# A helical minibinder against a zinicin-like metallopeptidase

The target was a zinicin-like metallopeptidase from Peptoniphilaceae, possibly a single domain of the full protein. The site lay mostly on its helices, where tyrosines and leucines mingled with glutamates and histidines.

Target sequence: MKVQEAVMDDRFDEMAEILDDAVDALPQEYLNGLNGGVLFSRKAIHDEEFNELYILGHYRVMGTVRAIELYYGSFMALFGHLPHEDLAYQLKETLYHELTHHLETLAGENDLELDDLAFMERYRRENE

The binder was a 63-residue miniprotein that met this site with two helices.

Starting binder sequence: MSRPIIEFLLEFFRESVAGLRRQQEAERSGAARSSEGERQIAQRRLEDDLALIESLERERRAQ

In silico complex, binder last:
């Protein structure tokens, strides 16, 4: 049985709980349009420009799906030595960073899509 | 984006910038130690946070 191994080498469940708590603490409107949710992957991802740097998360738009993905392997490579509270701060900072990208993307797309949506609302009303 | 959301994020990232700057100053003065990788990450986050603050301030003004 591998019970002792989990205590020393795997902080995935610890971080997943931090992430769940952080998402739950946000007003629901902050997550509007994030239909792919907040994903927590065991991957480690390197920066394209600076290969020795790790990427902690991405905001992804894949067709109509919008998701935030955070990378456990990257967090462990950079912050695996940190105690719980400091690790939680790094996770939340990364989460809120990607959430800002989501909200800004919606605002920018909404300027063009609001013109489209306003057109669709006028069209819908005129044909009723 | 609603103004309460913008204000929440501005408050968070302004605090993040302040903390990053304090840590960098402590490292320059010798009061704290960090690896090169940690310093590079912190600098990248500082630059990213500042860019986000600027973007959020533009969004707030457009309200």
């Amino acid at each position: 049985m591998k019970v002792q191994e989990a205590v020393m080498d795997d902080r995935f469940d610890e971080m997943a709980e931090i992430l769940d708590d952080a998402v739950d603490a946000l007003p629901q409107e902050y997550l509007n349009g994030l239909n792919g949710g907040v994903l927590f992957s065991r991957k480690a991802i390197h920066d394209e420009e600076f290969n020795e740097l790790y990427i902690l998360g991405h905001y992804r738009v894949m067709g109509t799906v919008r998701a935030i993905e955070l990378y456990y392997g990257s967090f462990m490579a950079l912050f695996g030595h940190l105690p719980h509270e400091d690790l939680a701060y790094q996770l939340k900072e990364t989460l809120y960073h990607e959430l800002t990208h989501h909200l800004e993307t919606l605002a920018g797309e909404n300027d063009l899509e609001l013109d489209d949506l306003a057109f669709m609302e006028r069209y819908r009303r005129e044909n009723e | 984006m609603s103004r309460p959301i913008i204000e929440f994020l501005l408050e968070f990232f302004r605090e993040s910038v302040a903390g990053l700057r304090r840590q960098q100053e402590a490292e320059r003065s010798g009061a704290a130690r960090s690896s090169e990788g940690e310093r590079q990450i912190a600098q990248r986050r500082l630059e990213d946070d500042l860019a986000l603050i600027e973007s959020l301030e533009r969004e707030r003004r457009a309200q």

All structures and outcomes here were computed, and none was checked by experiment. Each variant was made from the best binder so far, called the reference, and compared with it.

## The central target helix and its flanks

F12R/R45M/S55A ranked lower than the starting design. In the reference, binder Phe12 lay against target Tyr89, Glu93 and Tyr96, binder Arg45 formed a salt bridge with target Glu93, and binder Ser55 hydrogen-bonded to target Glu104. The variant could not be placed reliably, and no single edit could be blamed.

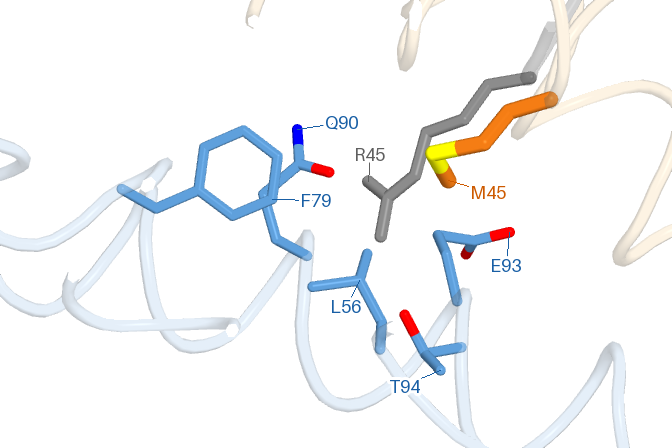
R45M is shown near target Gln90, Glu93 and Thr94, with the old side chain gray, the new one orange and target residues blue. Each close-up shows one of several predicted models, with close polar atoms joined by dashes; the discussion ignores those that don't recur across predictions.

R45L left the prediction about level and was not kept. On binder helix 2, the arginine had paired with target Glu93 and hydrogen-bonded to Gln90 and Thr94, whereas leucine only grazed target Phe79, Gln90 and Glu93. The arginine's polar network apparently brought little net benefit.

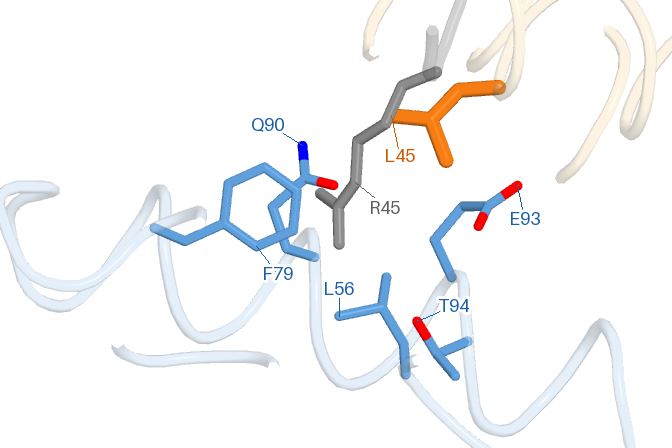
R45L is shown with target Phe79, Gln90, Glu93 and Thr94.

L52F was computed to be unfavorable. Binder Leu52 had rested on target His97 and Thr100, and with phenylalanine no dependable binding mode emerged. A rigid ring may have been too bulky for that spot.

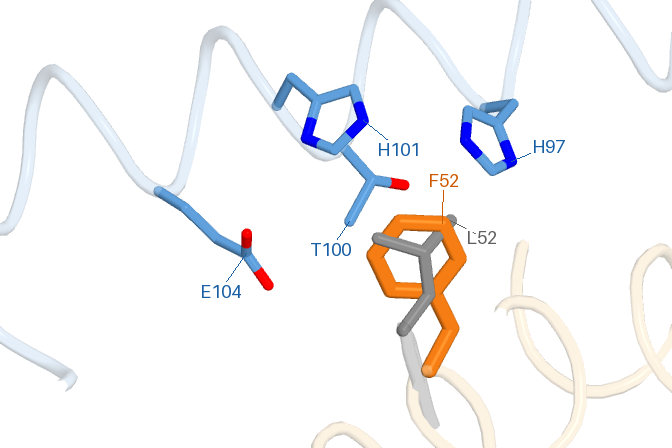
L52F is shown beside target His97, Thr100, His101 and Glu104.

E38L/I41W/D49L ranked alongside the reference, which stayed in place. Binder Trp41 reached target Leu56, Leu78 and Phe79, where isoleucine had met only Leu78. Binder Leu49 removed a negative charge near target Glu93, but both new leucines made only glancing contact, and binder Arg45 lost its hydrogen bond to target Gln90. Added hydrophobic surface gave no net gain in this combination.

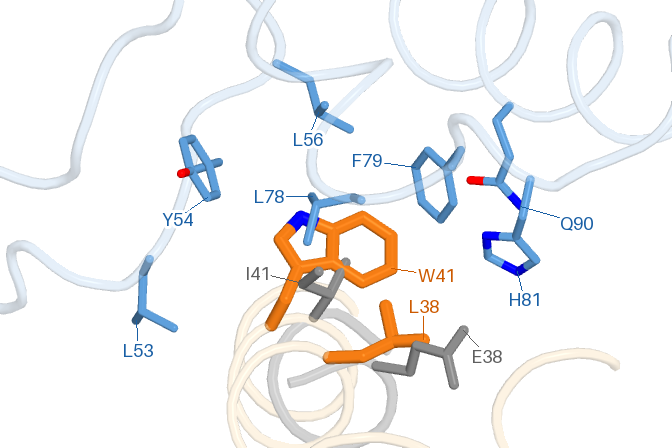
I41W and E38L are shown with target Leu56, Leu78, Phe79 and His81.

F13L/R45S/D49F came out behind in the prediction. The edits replaced binder Phe13, which had leaned on target Tyr96 and His97, and two binder residues facing target Glu93. Without a trustworthy model of the complex, their effects remained entangled.

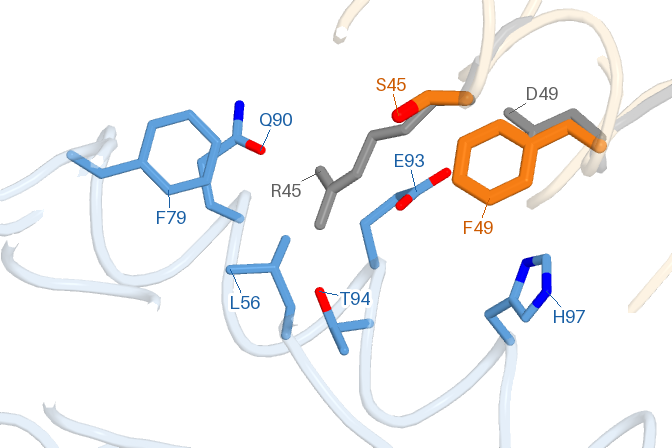
R45S and D49F are overlaid on the earlier design's pose near target Gln90, Glu93 and His97.

## The rim of the site and binder helix 1

G19R/Q40R was predicted to strengthen binding and became the reference. Binder Arg19 lay against target Tyr89, where glycine had made no steady contact. Binder Arg40 traded the glutamine's packing on target Leu53 for a salt bridge with Glu52, and the backbone of binder Pro4 gained a hydrogen bond to target Tyr30. Long cationic side chains plausibly suited this acidic target, although neither edit was tested alone.

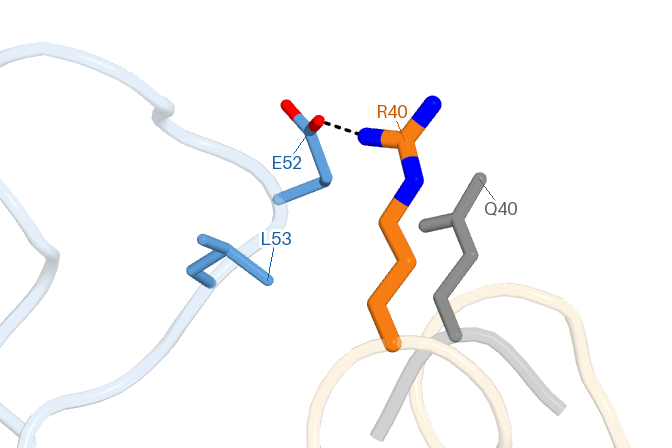
Q40R is shown beside target Glu52 and Leu53.

With I5L, the binder ranked lower. Either side chain on binder helix 1 touched target Tyr30, but the hydrogen bond from the binder's Pro4 backbone to that tyrosine disappeared. Isoleucine's branching may have helped position the start of the helix.

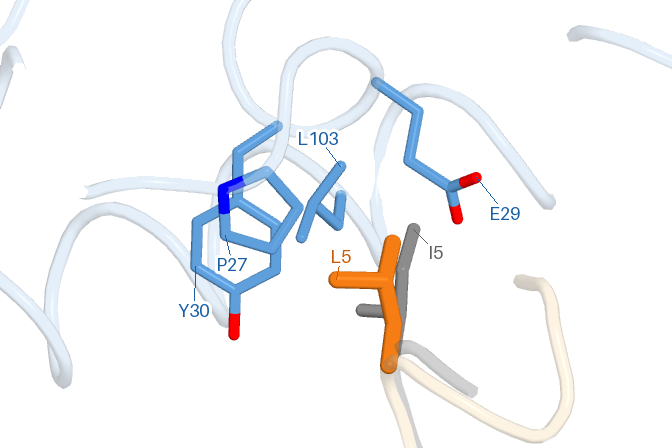
I5L is shown with target Pro27, Glu29, Tyr30 and Leu103.

S16R/E59R was predicted to destabilize the complex severely. Binder Ser16 had skimmed target Tyr89 and Glu93, while binder Glu59 sat near target Glu104 and Glu109. Arginines would seem to complement those acids, yet the variant had no credible placement. Crowding at binder position 16 was one possible cause.

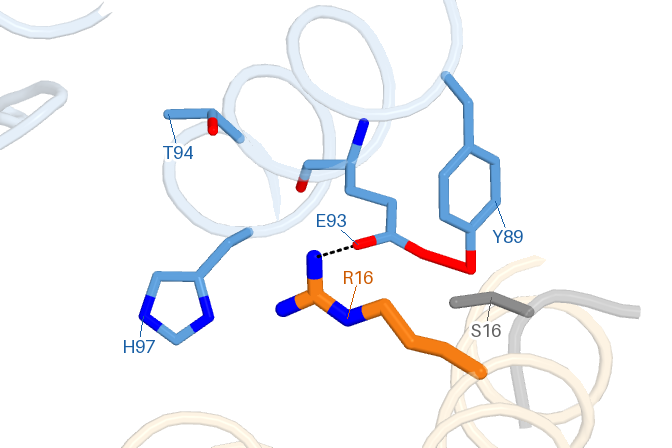
S16R is shown with target Tyr89, Glu93, Thr94 and His97.

F8S/E15H/D48Y came out far behind in the prediction. Binder Phe8 had nestled among target Leu26, Tyr30 and Tyr96, binder Glu15 had brushed target Tyr89, and binder Asp48 had touched target His97. Removing the phenyl ring from its hydrophobic cluster was a likely cost, but the variant's geometry was uncertain and the other edits may have contributed.

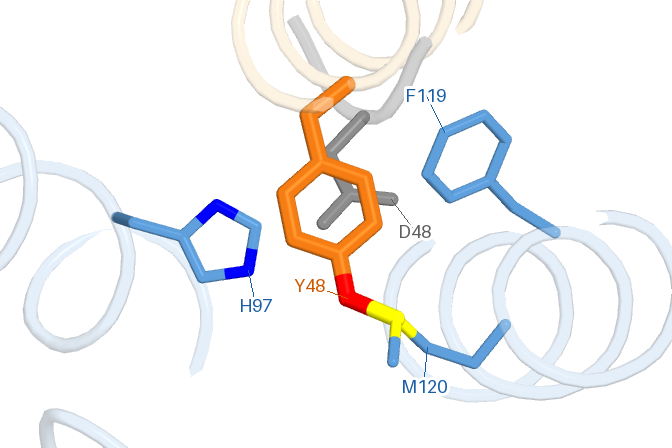
D48Y is shown near target His97, Phe119 and Met120.

## Binder helix 2 between target Gln90 and Tyr123

R45Q was computed to be favorable and was carried forward. Binder Gln45 kept a hydrogen bond to target Gln90 while giving up the links to Glu93 and Thr94. Nearby, binder Ile41 gained contact with target Leu53, and binder Arg44 paired with target Asp47. Since leucine had been neutral in an earlier reference, the position seemed to suit an uncharged side chain that could still hydrogen-bond.

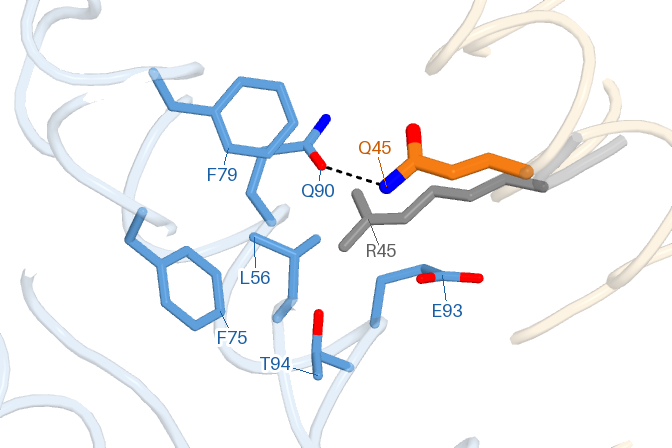
R45Q is shown with target Phe79, Gln90, Glu93 and Thr94.

R44Y ranked far higher and became the reference. The salt bridge to target Asp47 gave way to packing against target Phe119 and Tyr123, natural partners for an aromatic ring. Farther off, the backbone of binder Arg3 bonded to target Tyr30, and binder Ile5 and Ile6 met target Leu99 and Leu103, respectively. Part of the gain may therefore have come from the whole binder settling differently.

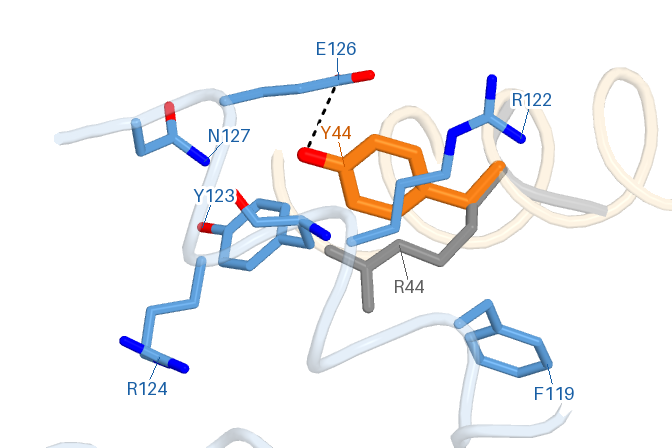
R44Y is shown near target Phe119 and Tyr123, with the old binder overlaid on the new pose.

I41V was predicted to weaken binding greatly. Binder Val41 packed against target Phe79, which isoleucine had scarcely reached, so the local contacts did not explain the result. Elsewhere, hydrogen bonds were lost from binder Arg3 to target Tyr30 and from binder Ser16 to target Glu93, though other contacts formed.

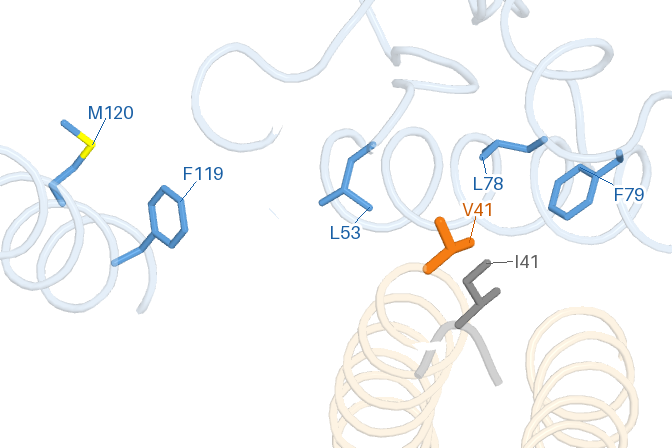
I41V is shown with target Leu53, Leu78 and Phe79.

R19K/Y44L made little difference to the prediction and was set aside. Binder Lys19 lay on target Tyr89 as arginine had, and binder Leu44 retained target Tyr123 but not Phe119. An aromatic ring at binder position 44 thus appeared dispensable.

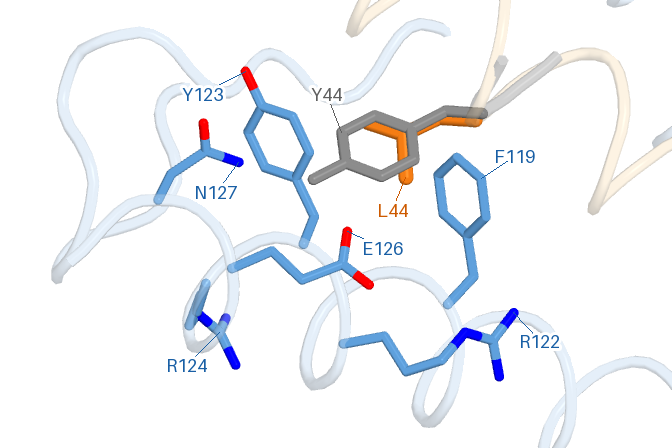
Y44L is shown beside target Phe119, Arg122 and Tyr123.

## The surface around target Tyr30, Tyr96 and Thr100

L52Y was computed to be strongly unfavorable. The binder's leucine had fitted against target His97 and Thr100, and the tyrosine variant found no convincing arrangement. Together with L52F, this suggested too little room for an aromatic ring.

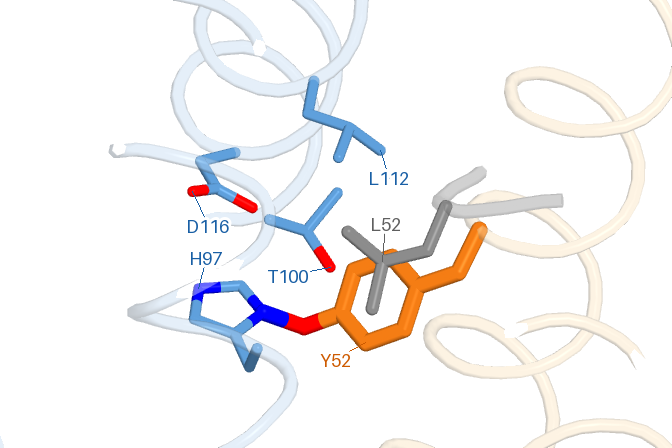
L52Y is shown with target His97, Thr100, Leu112 and Asp116.

R3W ranked lower than the reference. In the binder's N-terminal loop, Arg3 had bonded through its backbone to target Tyr30, whereas tryptophan made no lasting contact. Binder Ser16 also lost its bond to target Glu93, and binder Tyr44 left target Tyr123. The side chain may have mattered indirectly, by influencing the loop's conformation.

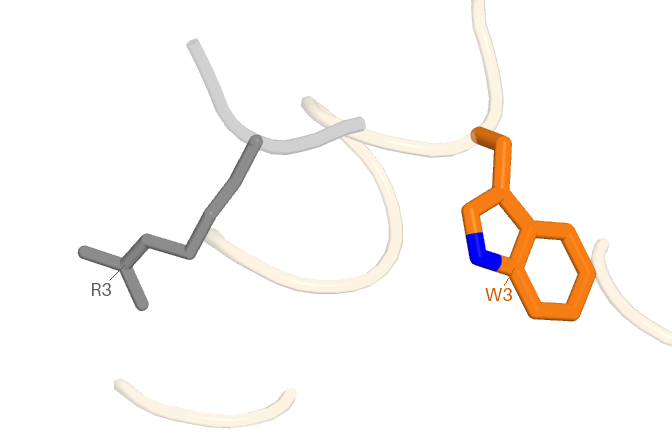
R3W is shown with the old binder overlaid on the new pose and no target residue near enough to draw.

F13L put the binder far behind in the prediction. Binder Phe13 had pressed against target Tyr96, and the leucine variant could not be positioned with confidence. Hydrophobicity alone seemed insufficient here without the ring's size and flat face, which may also have counted against F13L/R45S/D49F.

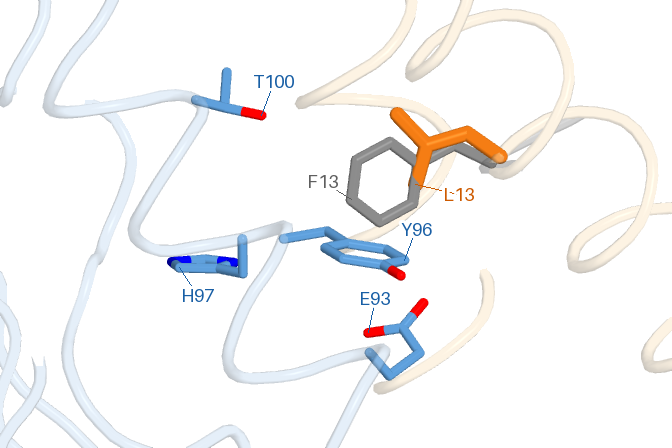
F13L is overlaid on the earlier design's pose near target Tyr96, His97 and Thr100.

Y44Q/D49Y/E59L was predicted to stabilize the complex and was adopted. Binder Tyr49 packed against and hydrogen-bonded to target Glu93, where aspartate had presented a like charge. Binder Leu59 covered target Leu103 and Glu104, replacing a glutamate close to target Glu109. Binder Gln44 gave up the tyrosine's packing and had no steady partner. Relief of charge repulsion and the new packing probably outweighed any such loss, but no edit could be credited alone.

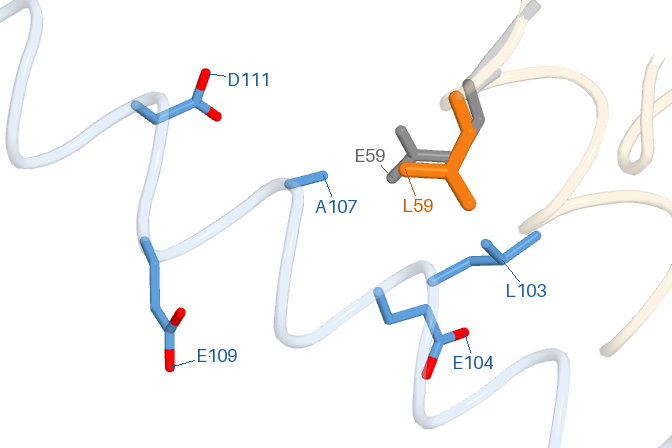
E59L is shown with target Leu103, Glu104, Ala107 and Glu109.

L56Y ranked far lower. Binder Leu56 had sat on target Thr100, one helical turn from binder Leu52, and the variant yielded no reliable complex. As at that neighboring position, a bulky ring probably disrupted close packing between helices.

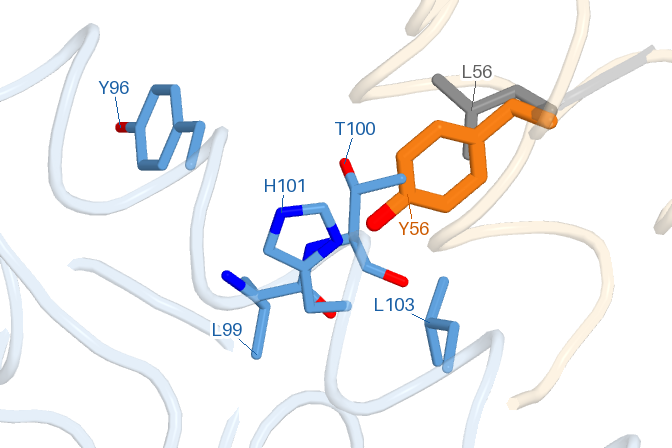
L56Y is overlaid on the earlier design's pose near target Leu99, Thr100 and Leu103.

## The interface as a whole

The best design was the Y44Q/D49Y/E59L variant, which ranked far higher than the start and had a confidently predicted interface. Relative to the start, it carried G19R/Q40R/R44Q/R45Q/D49Y/E59L.

Final binder sequence: MSRPIIEFLLEFFRESVARLRRQQEAERSGAARSSEGERRIAQQQLEDYLALIESLERLRRAQ

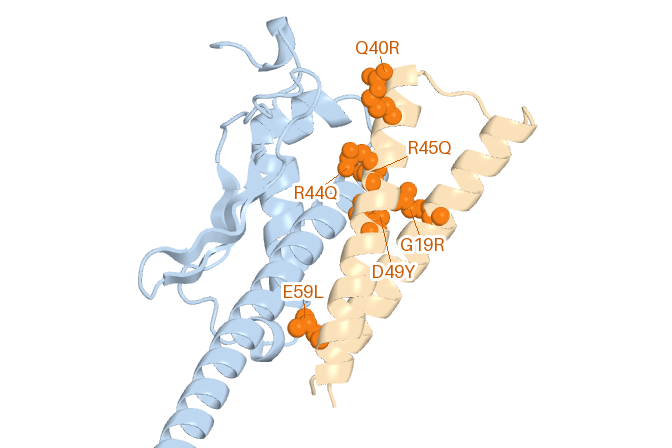
The final complex is shown with the target pale blue, the binder pale orange and the side chains that differ from the start as orange spheres.

On binder helix 1, the predictions favored a hydrophobic face of Ile5, Phe8, Leu9, Phe12 and Phe13, spread over target Tyr30, Tyr89 and Tyr96. Single edits supported isoleucine at position 5 and phenylalanine at 13 over leucine. At the edges of this face, the binder's Arg3 backbone bonded to target Tyr30, while its small Ser16 and long, basic Arg19 engaged target Tyr89 and Glu93.

On binder helix 2, they favored leucines at 52 and 56 against target Thr100, isoleucine over valine at 41, and glutamine at 45 for target Gln90. Tyrosine at 49 and leucine at 59 were favored as part of a combined change. Position 44 gained greatly from tyrosine in place of arginine, yet accepted leucine or glutamine alongside other edits. The predictions argued against aromatic bulk at binder positions 52 and 56, against removing the rings of helix 1 and, more tentatively, against leaving binder acids opposite the target's glutamates.